Researcher: How does an antibody grip a surface where flexible, positively charged lysines sit among tyrosines and exposed hydrophobic side chains? That is the problem at this site on zebrafish Isthmin-1.

The target sequence is: LFGVDTDSCERWMNCKSEFLKKYMSKVATDLPSCPCFYPTEVAYSTADVHDANTKRNFRWKDASGPKEKLEIYKPTARYCIRSMLTLESTTLAAQHCCYDDSMKLITRGKGAGTPNLISTEFSADLHYKVDILPWIICKGDWSRYNHARPPNNGQKCAENPQDE

The starting antibody Fv is: VH: EVQLQQSGPGLVKPSQTLSLTCAISGDSVSSDSAAWNWIRQSPSRGLEWLGKTYYRSKWYNDYAVSVKGRITINPDTSKNQFSLQLNSVTPEDTAVFYCARDTIYGFLDEYFDYWGQGTLVTVSS VL: DIVMTQSPDSLAVSLGERATINCKSSQSVLYSSDNKNYLAWYQQKPGQPPNLLIYWASTRESGVPDRFSGSGSGTDFTLTISSLQAEDVAVYYCQQYYSTPYTFGPGTKVEIK

Folding the sequences together gives this model.
Amino acid sequence: LFGVDTDSCERWMNCKSEFLKKYMSKVATDLPSCPCFYPTEVAYSTADVHDANTKRNFRWKDASGPKEKLEIYKPTARYCIRSMLTLESTTLAAQHCCYDDSMKLITRGKGAGTPNLISTEFSADLHYKVDILPWIICKGDWSRYNHARPPNNGQKCAENPQDE
Amino acid sequence: EVQLQQSGPGLVKPSQTLSLTCAISGDSVSSDSAAWNWIRQSPSRGLEWLGKTYYRSKWYNDYAVSVKGRITINPDTSKNQFSLQLNSVTPEDTAVFYCARDTIYGFLDEYFDYWGQGTLVTVSS
Amino acid sequence: DIVMTQSPDSLAVSLGERATINCKSSQSVLYSSDNKNYLAWYQQKPGQPPNLLIYWASTRESGVPDRFSGSGSGTDFTLTISSLQAEDVAVYYCQQYYSTPYTFGPGTKVEIK
Repeated sequence: LFGVDTDSCERWMNCKSEFLKKYMSKVATDLPSCPCFYPTEVAYSTADVHDANTKRNFRWKDASGPKEKLEIYKPTARYCIRSMLTLESTTLAAQHCCYDDSMKLITRGKGAGTPNLISTEFSADLHYKVDILPWIICKGDWSRYNHARPPNNGQKCAENPQDE
Repeated sequence: EVQLQQSGPGLVKPSQTLSLTCAISGDSVSSDSAAWNWIRQSPSRGLEWLGKTYYRSKWYNDYAVSVKGRITINPDTSKNQFSLQLNSVTPEDTAVFYCARDTIYGFLDEYFDYWGQGTLVTVSS
Repeated sequence: DIVMTQSPDSLAVSLGERATINCKSSQSVLYSSDNKNYLAWYQQKPGQPPNLLIYWASTRESGVPDRFSGSGSGTDFTLTISSLQAEDVAVYYCQQYYSTPYTFGPGTKVEIK
């Protein structure tokens, strides 16, 4: 895996890891934890969900449409959501949560959501360059790329899938 | 500058396989920022997208439902080209066939910025 | 599948006059996550492949004259040629790229009156 394009992936990871460390602490305080179950209200509009850890309400919108390309980026996920930017936001980041067929949060593996460092509401182009391009450069290896990003399971939802 | 050059026979008998090739210059068929499409045009159906092949950590194919089961689109990285095979053709498959690149950053920009010159394929006895 | 329709089927316009072409999709092509309309317009002259004019409903491709503009959102879209030139005689197609299969409108033929 890494022998084919190790130099490009490794160079990008080294360039981004110091940036990600500084930015990550701001993102961690700014973003909600993922709800443990898919809030079905997002199928019609947006959902307002209380986040117990931050004691704030966050508005979520569906992120399951065909332009999300879940079959490529989140192959075991059936549904995903993103948190919306608010006037209270201190970063441009958005929480990203993905769910299986049973509407349960995927907490690990290839289908688990990945916090967006740049919200698509702010800039889809910049989101691609910051959040997607590293995955492409690393040949789809989320595990190495994602070690620099916060987990989204702050509510300590049940482990899913159980044997990954 | 990206250029797409088509080749392949213009006459195919019913029940046989239509086979076309699109050669790419100025880009790579395995580019992780491009996708490679086949589109046909006939008086009865207008412009009709048939499918695409693309590389994002592995190879993917998407095919239109109307031709699924009969269509195969294959990349050839050594020749920097991609092909169309359409099995079991009928006279209703007669059309001008185009290859096209969709323009991309990730998967958000799937409009067609470069087109091949077109190949009229007639399905007739 | 998202069905695309266009009106009129054909249009005859005097040189220098405005040509207006409408396109309607059977489902919204606006994606709420990024607030973009996944709609493109193409021009096709006889014996040539289609040529991209507009993407994201209203963004002009590089090299396309300012007289071409796109507008609309959701399900209803318009291509406007503000001052028709002789070289604008062509068939114009809208196309959705929101979801596969990507689908095209039936085309609108524009002629000089």

Modeller: Every structure and change in binding here comes from prediction, and none from measurement. H: and L: mark the antibody's heavy and light chains, target residues have no prefix, and numbering is sequential along each chain.

At the start, H:E110 forms salt bridges with K67 and K69. The light chain covers G65 through E68, while the heavy chain reaches I72, Y73 and the stretch from A124 to K139.

Researcher: What happens with H:D102E, H:T103Y and H:I104S in CDR-H3?

Modeller: None of the original residues keeps steady contact with the target. The mutant ranks far worse than the starting design, which remains the parent sequence. No reliable pose emerges, so contacts cannot explain the loss, though these residues may help shape the loop.

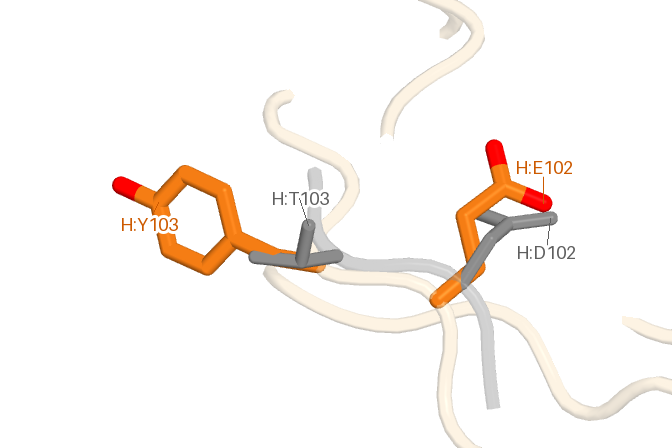
H:D102E and H:T103Y, with old side chains gray and new ones orange; target residues, where drawn in a close-up, are blue. Dashes in these pictures mark polar contacts in a single prediction; the text follows the consensus of the predictions, so the two can differ.

Researcher: And H:S57F, H:F107D and L:S33E?

Modeller: H:S57 in CDR-H2 rests against W135 and K139, H:F107 in CDR-H3 against K69 and Y73, and L:S33 in CDR-L1 hydrogen bonds to R82 and T120. This combination ranks worse, and its pose is uncertain. Larger side chains may fit poorly where the serines sit, but no substitution can be singled out.

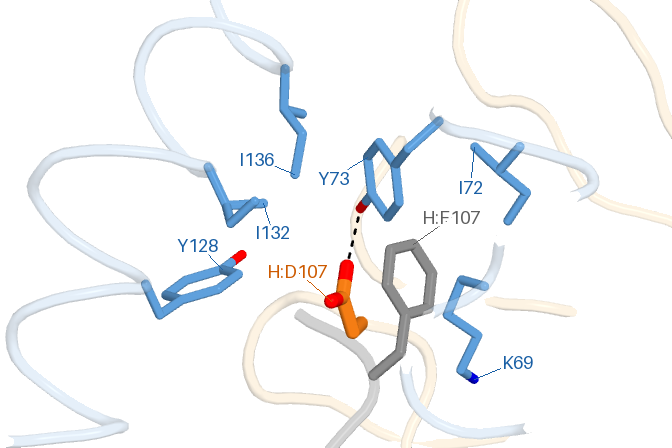
H:F107D with target residues including K69, I72, Y73 and Y128.

Researcher: What about H:T103S, H:Y105F and H:F107V?

Modeller: Within CDR-H3, H:T103 has no steady partner, H:Y105 lies against Y128, and H:F107 meets K69 and Y73. The result ranks far worse, with no dependable structure. Trimming three nearby side chains together might unsettle the loop.

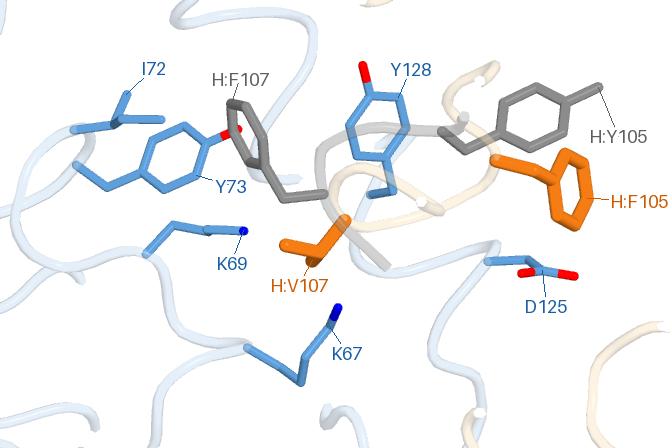
H:F107V and H:Y105F with target residues including K69, Y73 and Y128.

Researcher: Suppose H:D32F, H:K52W, H:Y105I, H:G106K and L:K36V come together.

Modeller: H:D32 in CDR-H1 touches I136, and H:K52 in CDR-H2 sits near the like charge of K69. H:Y105 contacts Y128, H:G106 grazes Y73 and Y128, and L:K36 has no lasting contact. The mutant ranks worse and cannot be placed confidently. Any relief of charge repulsion may be outweighed by added bulk or the loss of glycine's flexibility.

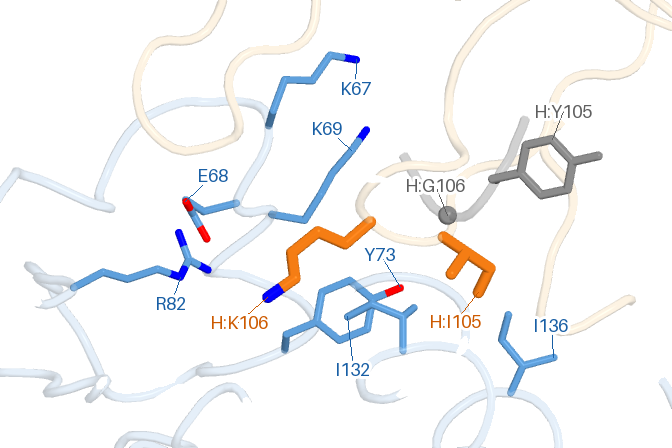
H:G106K and H:Y105I with target residues including K67, K69 and Y73.

Researcher: How about H:D32Y, H:S33N, H:Y105F, H:F107V and H:D109K?

Modeller: H:D32 touches I136, H:Y105 touches Y128, and H:F107 meets K69 and Y73. Neither H:S33 nor H:D109 has a steady partner. This mutant ranks slightly better and becomes the parent sequence.

H:Y32 makes a backbone hydrogen bond to Y128 and lies against L133 and I136, a hydrophobic patch that plausibly suits a ring more than a carboxylate. H:F105 meets K129 and H:V107 meets A124, while H:N33 brushes Y128 and H:K109 brushes D125. H:Y105F and H:F107V also appear in a far worse mutant, so the accompanying substitutions evidently matter.

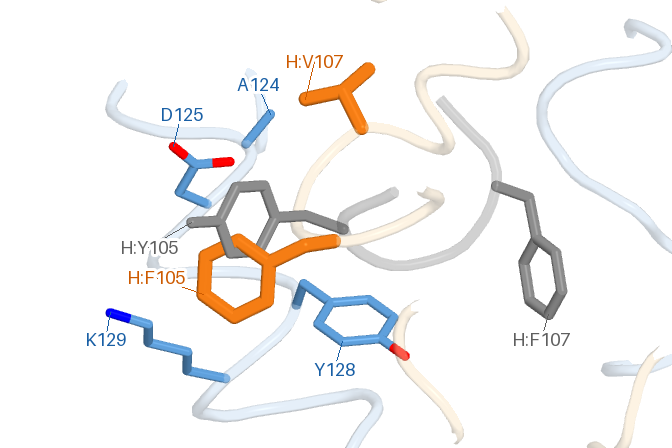
H:F107V and H:Y105F with A124, D125, Y128 and K129, the old binder overlaid on the new pose.

Researcher: What do H:F105D and L:Y102Q do?

Modeller: H:F105 leans on K129, and L:Y102 in CDR-L3 just reaches K69. The pair ranks far worse, leaving no trustworthy pose. An aspartate near lysine looks attractive, but lysine also has a hydrocarbon stem that rings can cover. Losing either ring could be responsible.

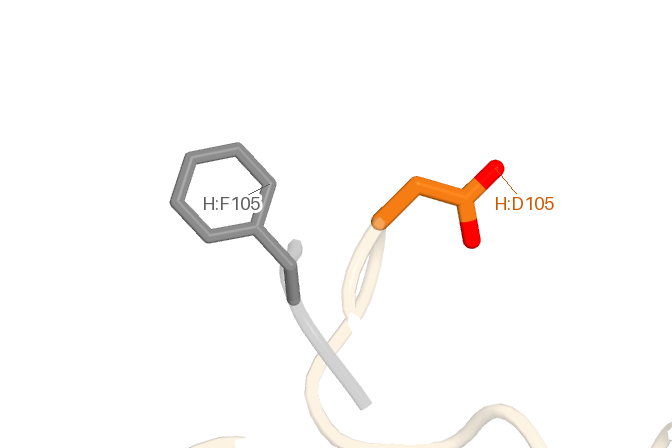
H:F105D, with the old binder overlaid on the new pose.

Researcher: And H:F105W with H:V107D?

Modeller: The old residues contact K129 and A124, respectively. This ranks better, and both substitutions carry forward. H:W105 spans Y128 and K129. H:D107 sits against K69, Y73 and Y128, hydrogen bonds to Y73, and makes a backbone hydrogen bond to K67. H:K109 also gains a salt bridge with D125. A broader ring and an acid near the lysines both seem suitable, although their contributions cannot be separated.

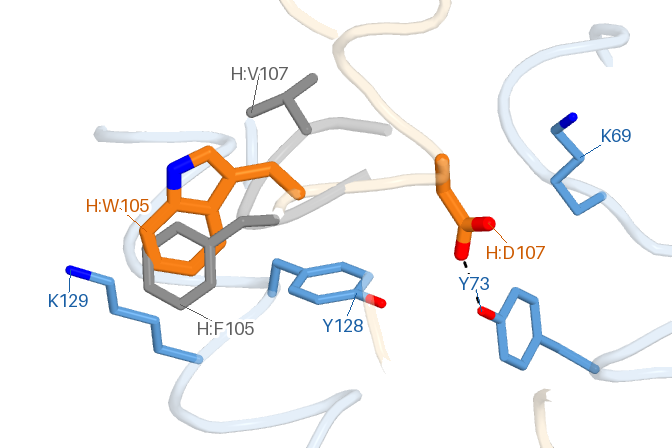
H:V107D and H:F105W with K69, Y73, Y128 and K129, the old binder overlaid on the new pose.

Researcher: What about L:S99V and L:Y102E in CDR-L3?

Modeller: L:S99 rests on P66, and L:Y102 grazes K69. The mutant probably ranks worse, so the parent sequence stays. L:V99 keeps the P66 contact, but L:E102 finds no steady partner. Although H:R56 gains contact with I72, the backbone bond from H:D107 to K67 disappears, as do the bonds from L:S33 to R82 and T120. Those indirect losses may be the cost.

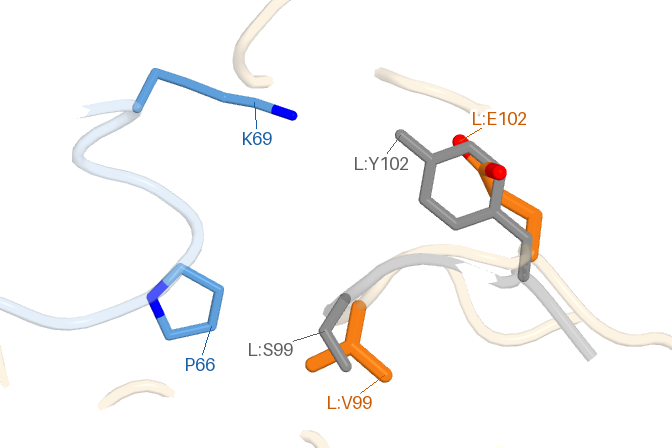
L:S99V and L:Y102E with P66 and K69.

Researcher: How do H:W105T and L:Y31T fare?

Modeller: H:W105 covers Y128 and K129. L:Y31 in CDR-L1 lies along G65, K67 and E68, hydrogen bonding to E68 and the G65 backbone. With both replaced, the design ranks far worse and has no reliable pose. Threonine offers a hydroxyl but presumably lacks the reach and surface of these rings.

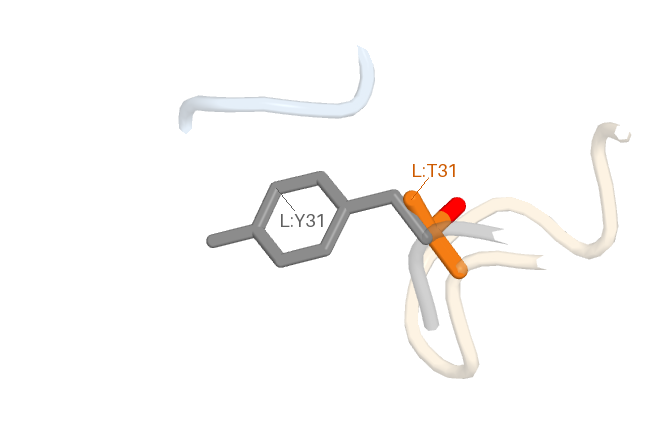
L:Y31T, with the old binder overlaid on the new pose.

Researcher: And H:W105F with L:S32R?

Modeller: H:W105 again starts on Y128 and K129, while L:S32 in CDR-L1 has a backbone hydrogen bond to K61. A slightly better ranking makes this the parent sequence. H:F105 contacts D125, Y128 and K129, and L:R32 reaches Y44 and bonds to the V42 backbone. L:S33 trades its bond to R82 for one to the D62 backbone. H:D107 loses its backbone bond to K67, and H:L108 eases off A124. Arginine's reach may help offset those losses, though the credit belongs to the pair.

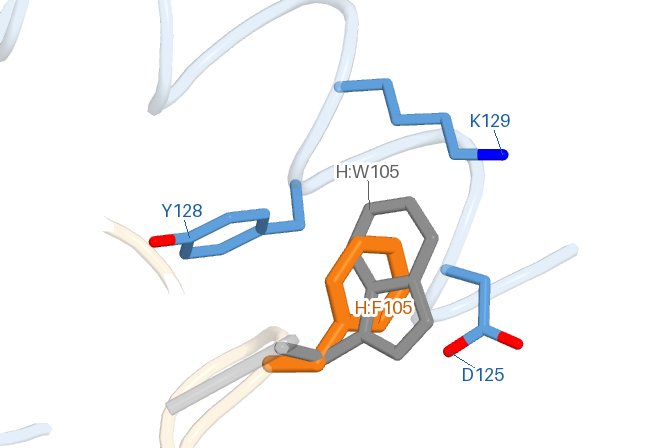
H:W105F with D125, Y128 and K129.

Researcher: What does L:Y38K do alone?

Modeller: L:Y38 in CDR-L1 sits against K67. Its replacement ranks far worse, and the complex is no longer confidently modelled. The likely cause is exchanging a ring that cradles K67 for a charge that repels it.

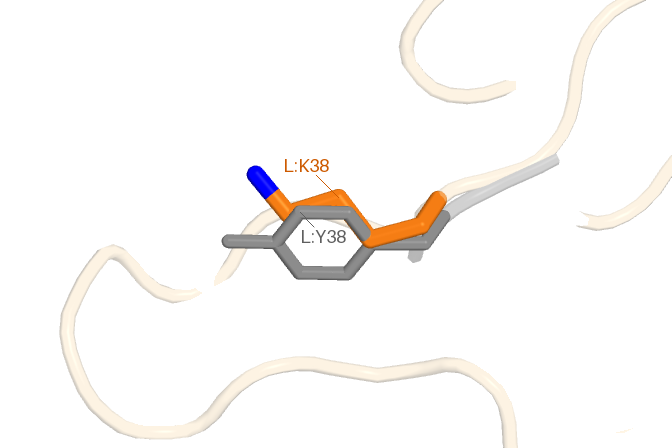
L:Y38K, with the old binder overlaid on the new pose.

Researcher: And L:N35D in the same loop?

Modeller: L:N35 has no steady target contact. The mutant ranks about the same and is not kept. L:D35 is equally unengaged. Elsewhere, H:Y32 picks up L133 and I137, H:R56 bonds to Y128, and L:Y98 loses K67. An added negative charge apparently offers little without a partner.

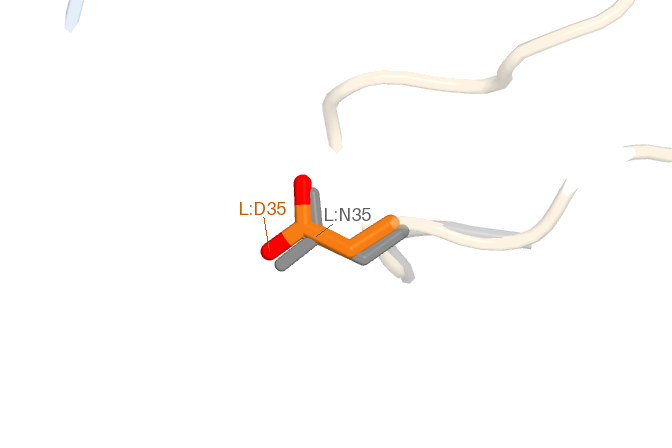
L:N35D in CDR-L1.

Researcher: What about H:L108W?

Modeller: H:L108 in CDR-H3 only skims K67 and A124. The ranking is essentially unchanged, and the parent sequence stays. H:W108 settles against K67 and E68, H:Y32 gains L133, and H:R56 touches I72 and bonds to Y73. However, H:D107 loses K69 and L:Y98 loses K67, so gains and losses may cancel.

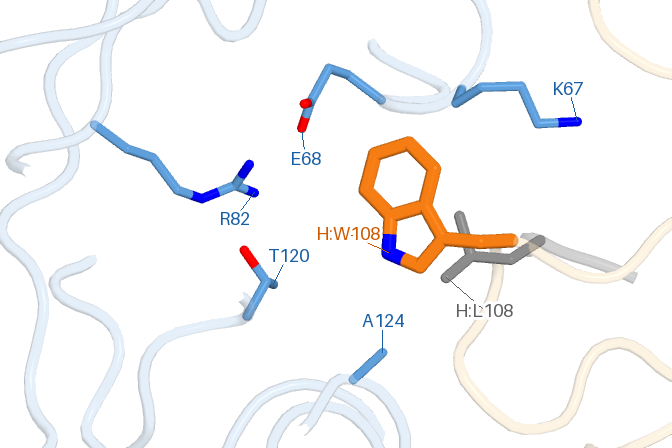
H:L108W with target residues including K67, E68 and A124.

Researcher: How about H:F105W, H:L108M and L:R32S?

Modeller: H:F105 contacts D125, Y128 and K129, H:L108 skims K67 and A124, and L:R32 engages V42 and Y44. This set ranks slightly worse. H:W105 covers Y128, K129 and L133, H:M108 meets A124 and Y128, and L:S32 regains its backbone bond to K61. Despite further heavy-chain gains, H:S57 loses W135 and L:S33 loses its bonds to K61 and D62. The reduced CDR-L1 network may outweigh the new packing.

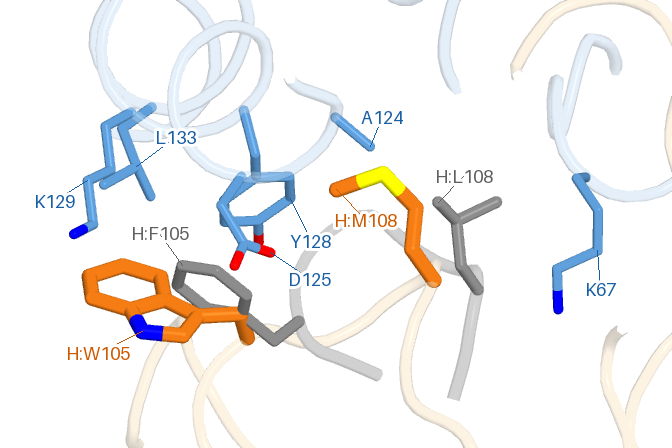
H:F105W and H:L108M with target residues including A124, Y128, K129 and L133.

Researcher: And H:S57N, H:F105Y and H:L108W?

Modeller: H:S57 touches W135, H:F105 lies on D125, Y128 and K129, and H:L108 just reaches K67 and A124. The mutant ranks better and becomes the parent sequence.

H:N57 extends across W135, K139 and G140. H:Y105 keeps the ring's contacts and adds a hydrogen bond to K129. H:W108 lies against K69, I72 and Y73, with a hydrogen bond to Y73 and a backbone bond to K67, while H:D107 gives up K69 and Y73. H:R56 gains I72 and Y73, and H:Y32 gains L133. Since H:L108W alone is neutral, the benefit probably comes from the other substitutions or from how tryptophan sits in their company.

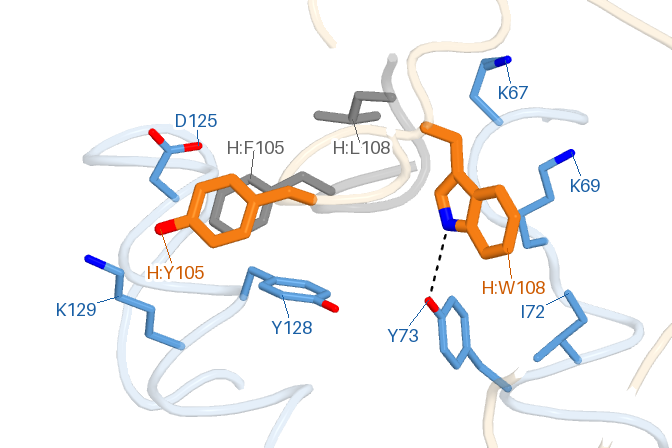
H:F105Y and H:L108W with target residues including K69, I72, Y73, Y128 and K129.

Researcher: What happens with H:N57M, H:E110Q and L:S99V?

Modeller: H:N57 contacts W135, K139 and G140, H:E110 in CDR-H3 pairs with K67 and K69, and L:S99 rests on P66. This ranks far worse, without a dependable pose. Neutralizing the glutamate is the obvious suspect, but it is not isolated, and L:S99V also occurs in a mutant that probably ranks worse.

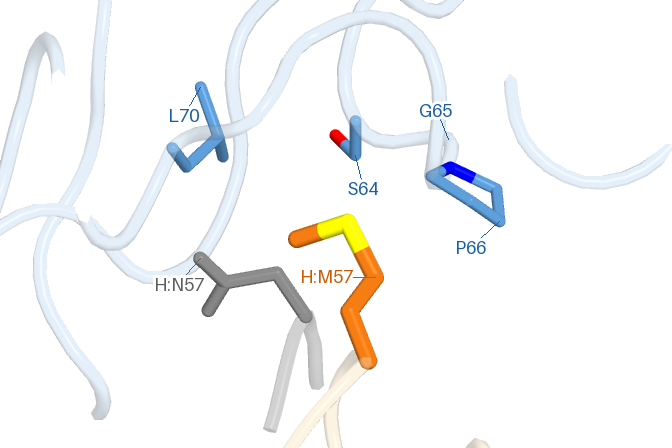
H:N57M with S64, G65, P66 and L70, the old binder overlaid on the new pose.

Researcher: Which design is best overall?

Modeller: It is the one carrying H:D32Y, H:S33N, H:S57N, H:F107D, H:L108W, H:D109K and L:S32R, with the original H:Y105 restored. It ranks far better than the start in predicted binding, and its interface is modelled with confidence.

Its sequence is: VH: EVQLQQSGPGLVKPSQTLSLTCAISGDSVSSYNAAWNWIRQSPSRGLEWLGKTYYRNKWYNDYAVSVKGRITINPDTSKNQFSLQLNSVTPEDTAVFYCARDTIYGDWKEYFDYWGQGTLVTVSS VL: DIVMTQSPDSLAVSLGERATINCKSSQSVLYRSDNKNYLAWYQQKPGQPPNLLIYWASTRESGVPDRFSGSGSGTDFTLTISSLQAEDVAVYYCQQYYSTPYTFGPGTKVEIK

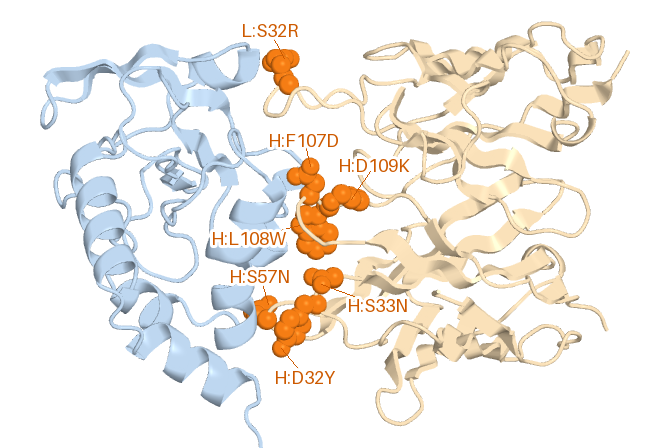
The whole final complex, with the target pale blue, the binder pale orange and side chains that differ from the start as orange spheres.

Researcher: So what does this target want from a binder?

Modeller: The predictions favor meeting K67 and K69 with both an acid and aromatic rings. H:E110 supplies the charge, while L:Y31, L:Y38 and, in the right company, H:W108 supply the packing. Along the helical stretch, they favor an aromatic residue such as H:Y105 against Y128 and K129, and H:Y32 over L133 and I136. At the edges, polar side chains extend the interface, with L:R32 reaching Y44 and H:N57 lying beside W135 and K139. Most of these preferences rest on grouped substitutions.

The clearest thing to avoid is lysine in place of L:Y38, next to K67. The predictions also disfavor combinations that neutralize H:E110, remove the ring from H:Y105 or L:Y31, or rewrite H:D102 through H:I104, even though that segment makes no steady contact with the target.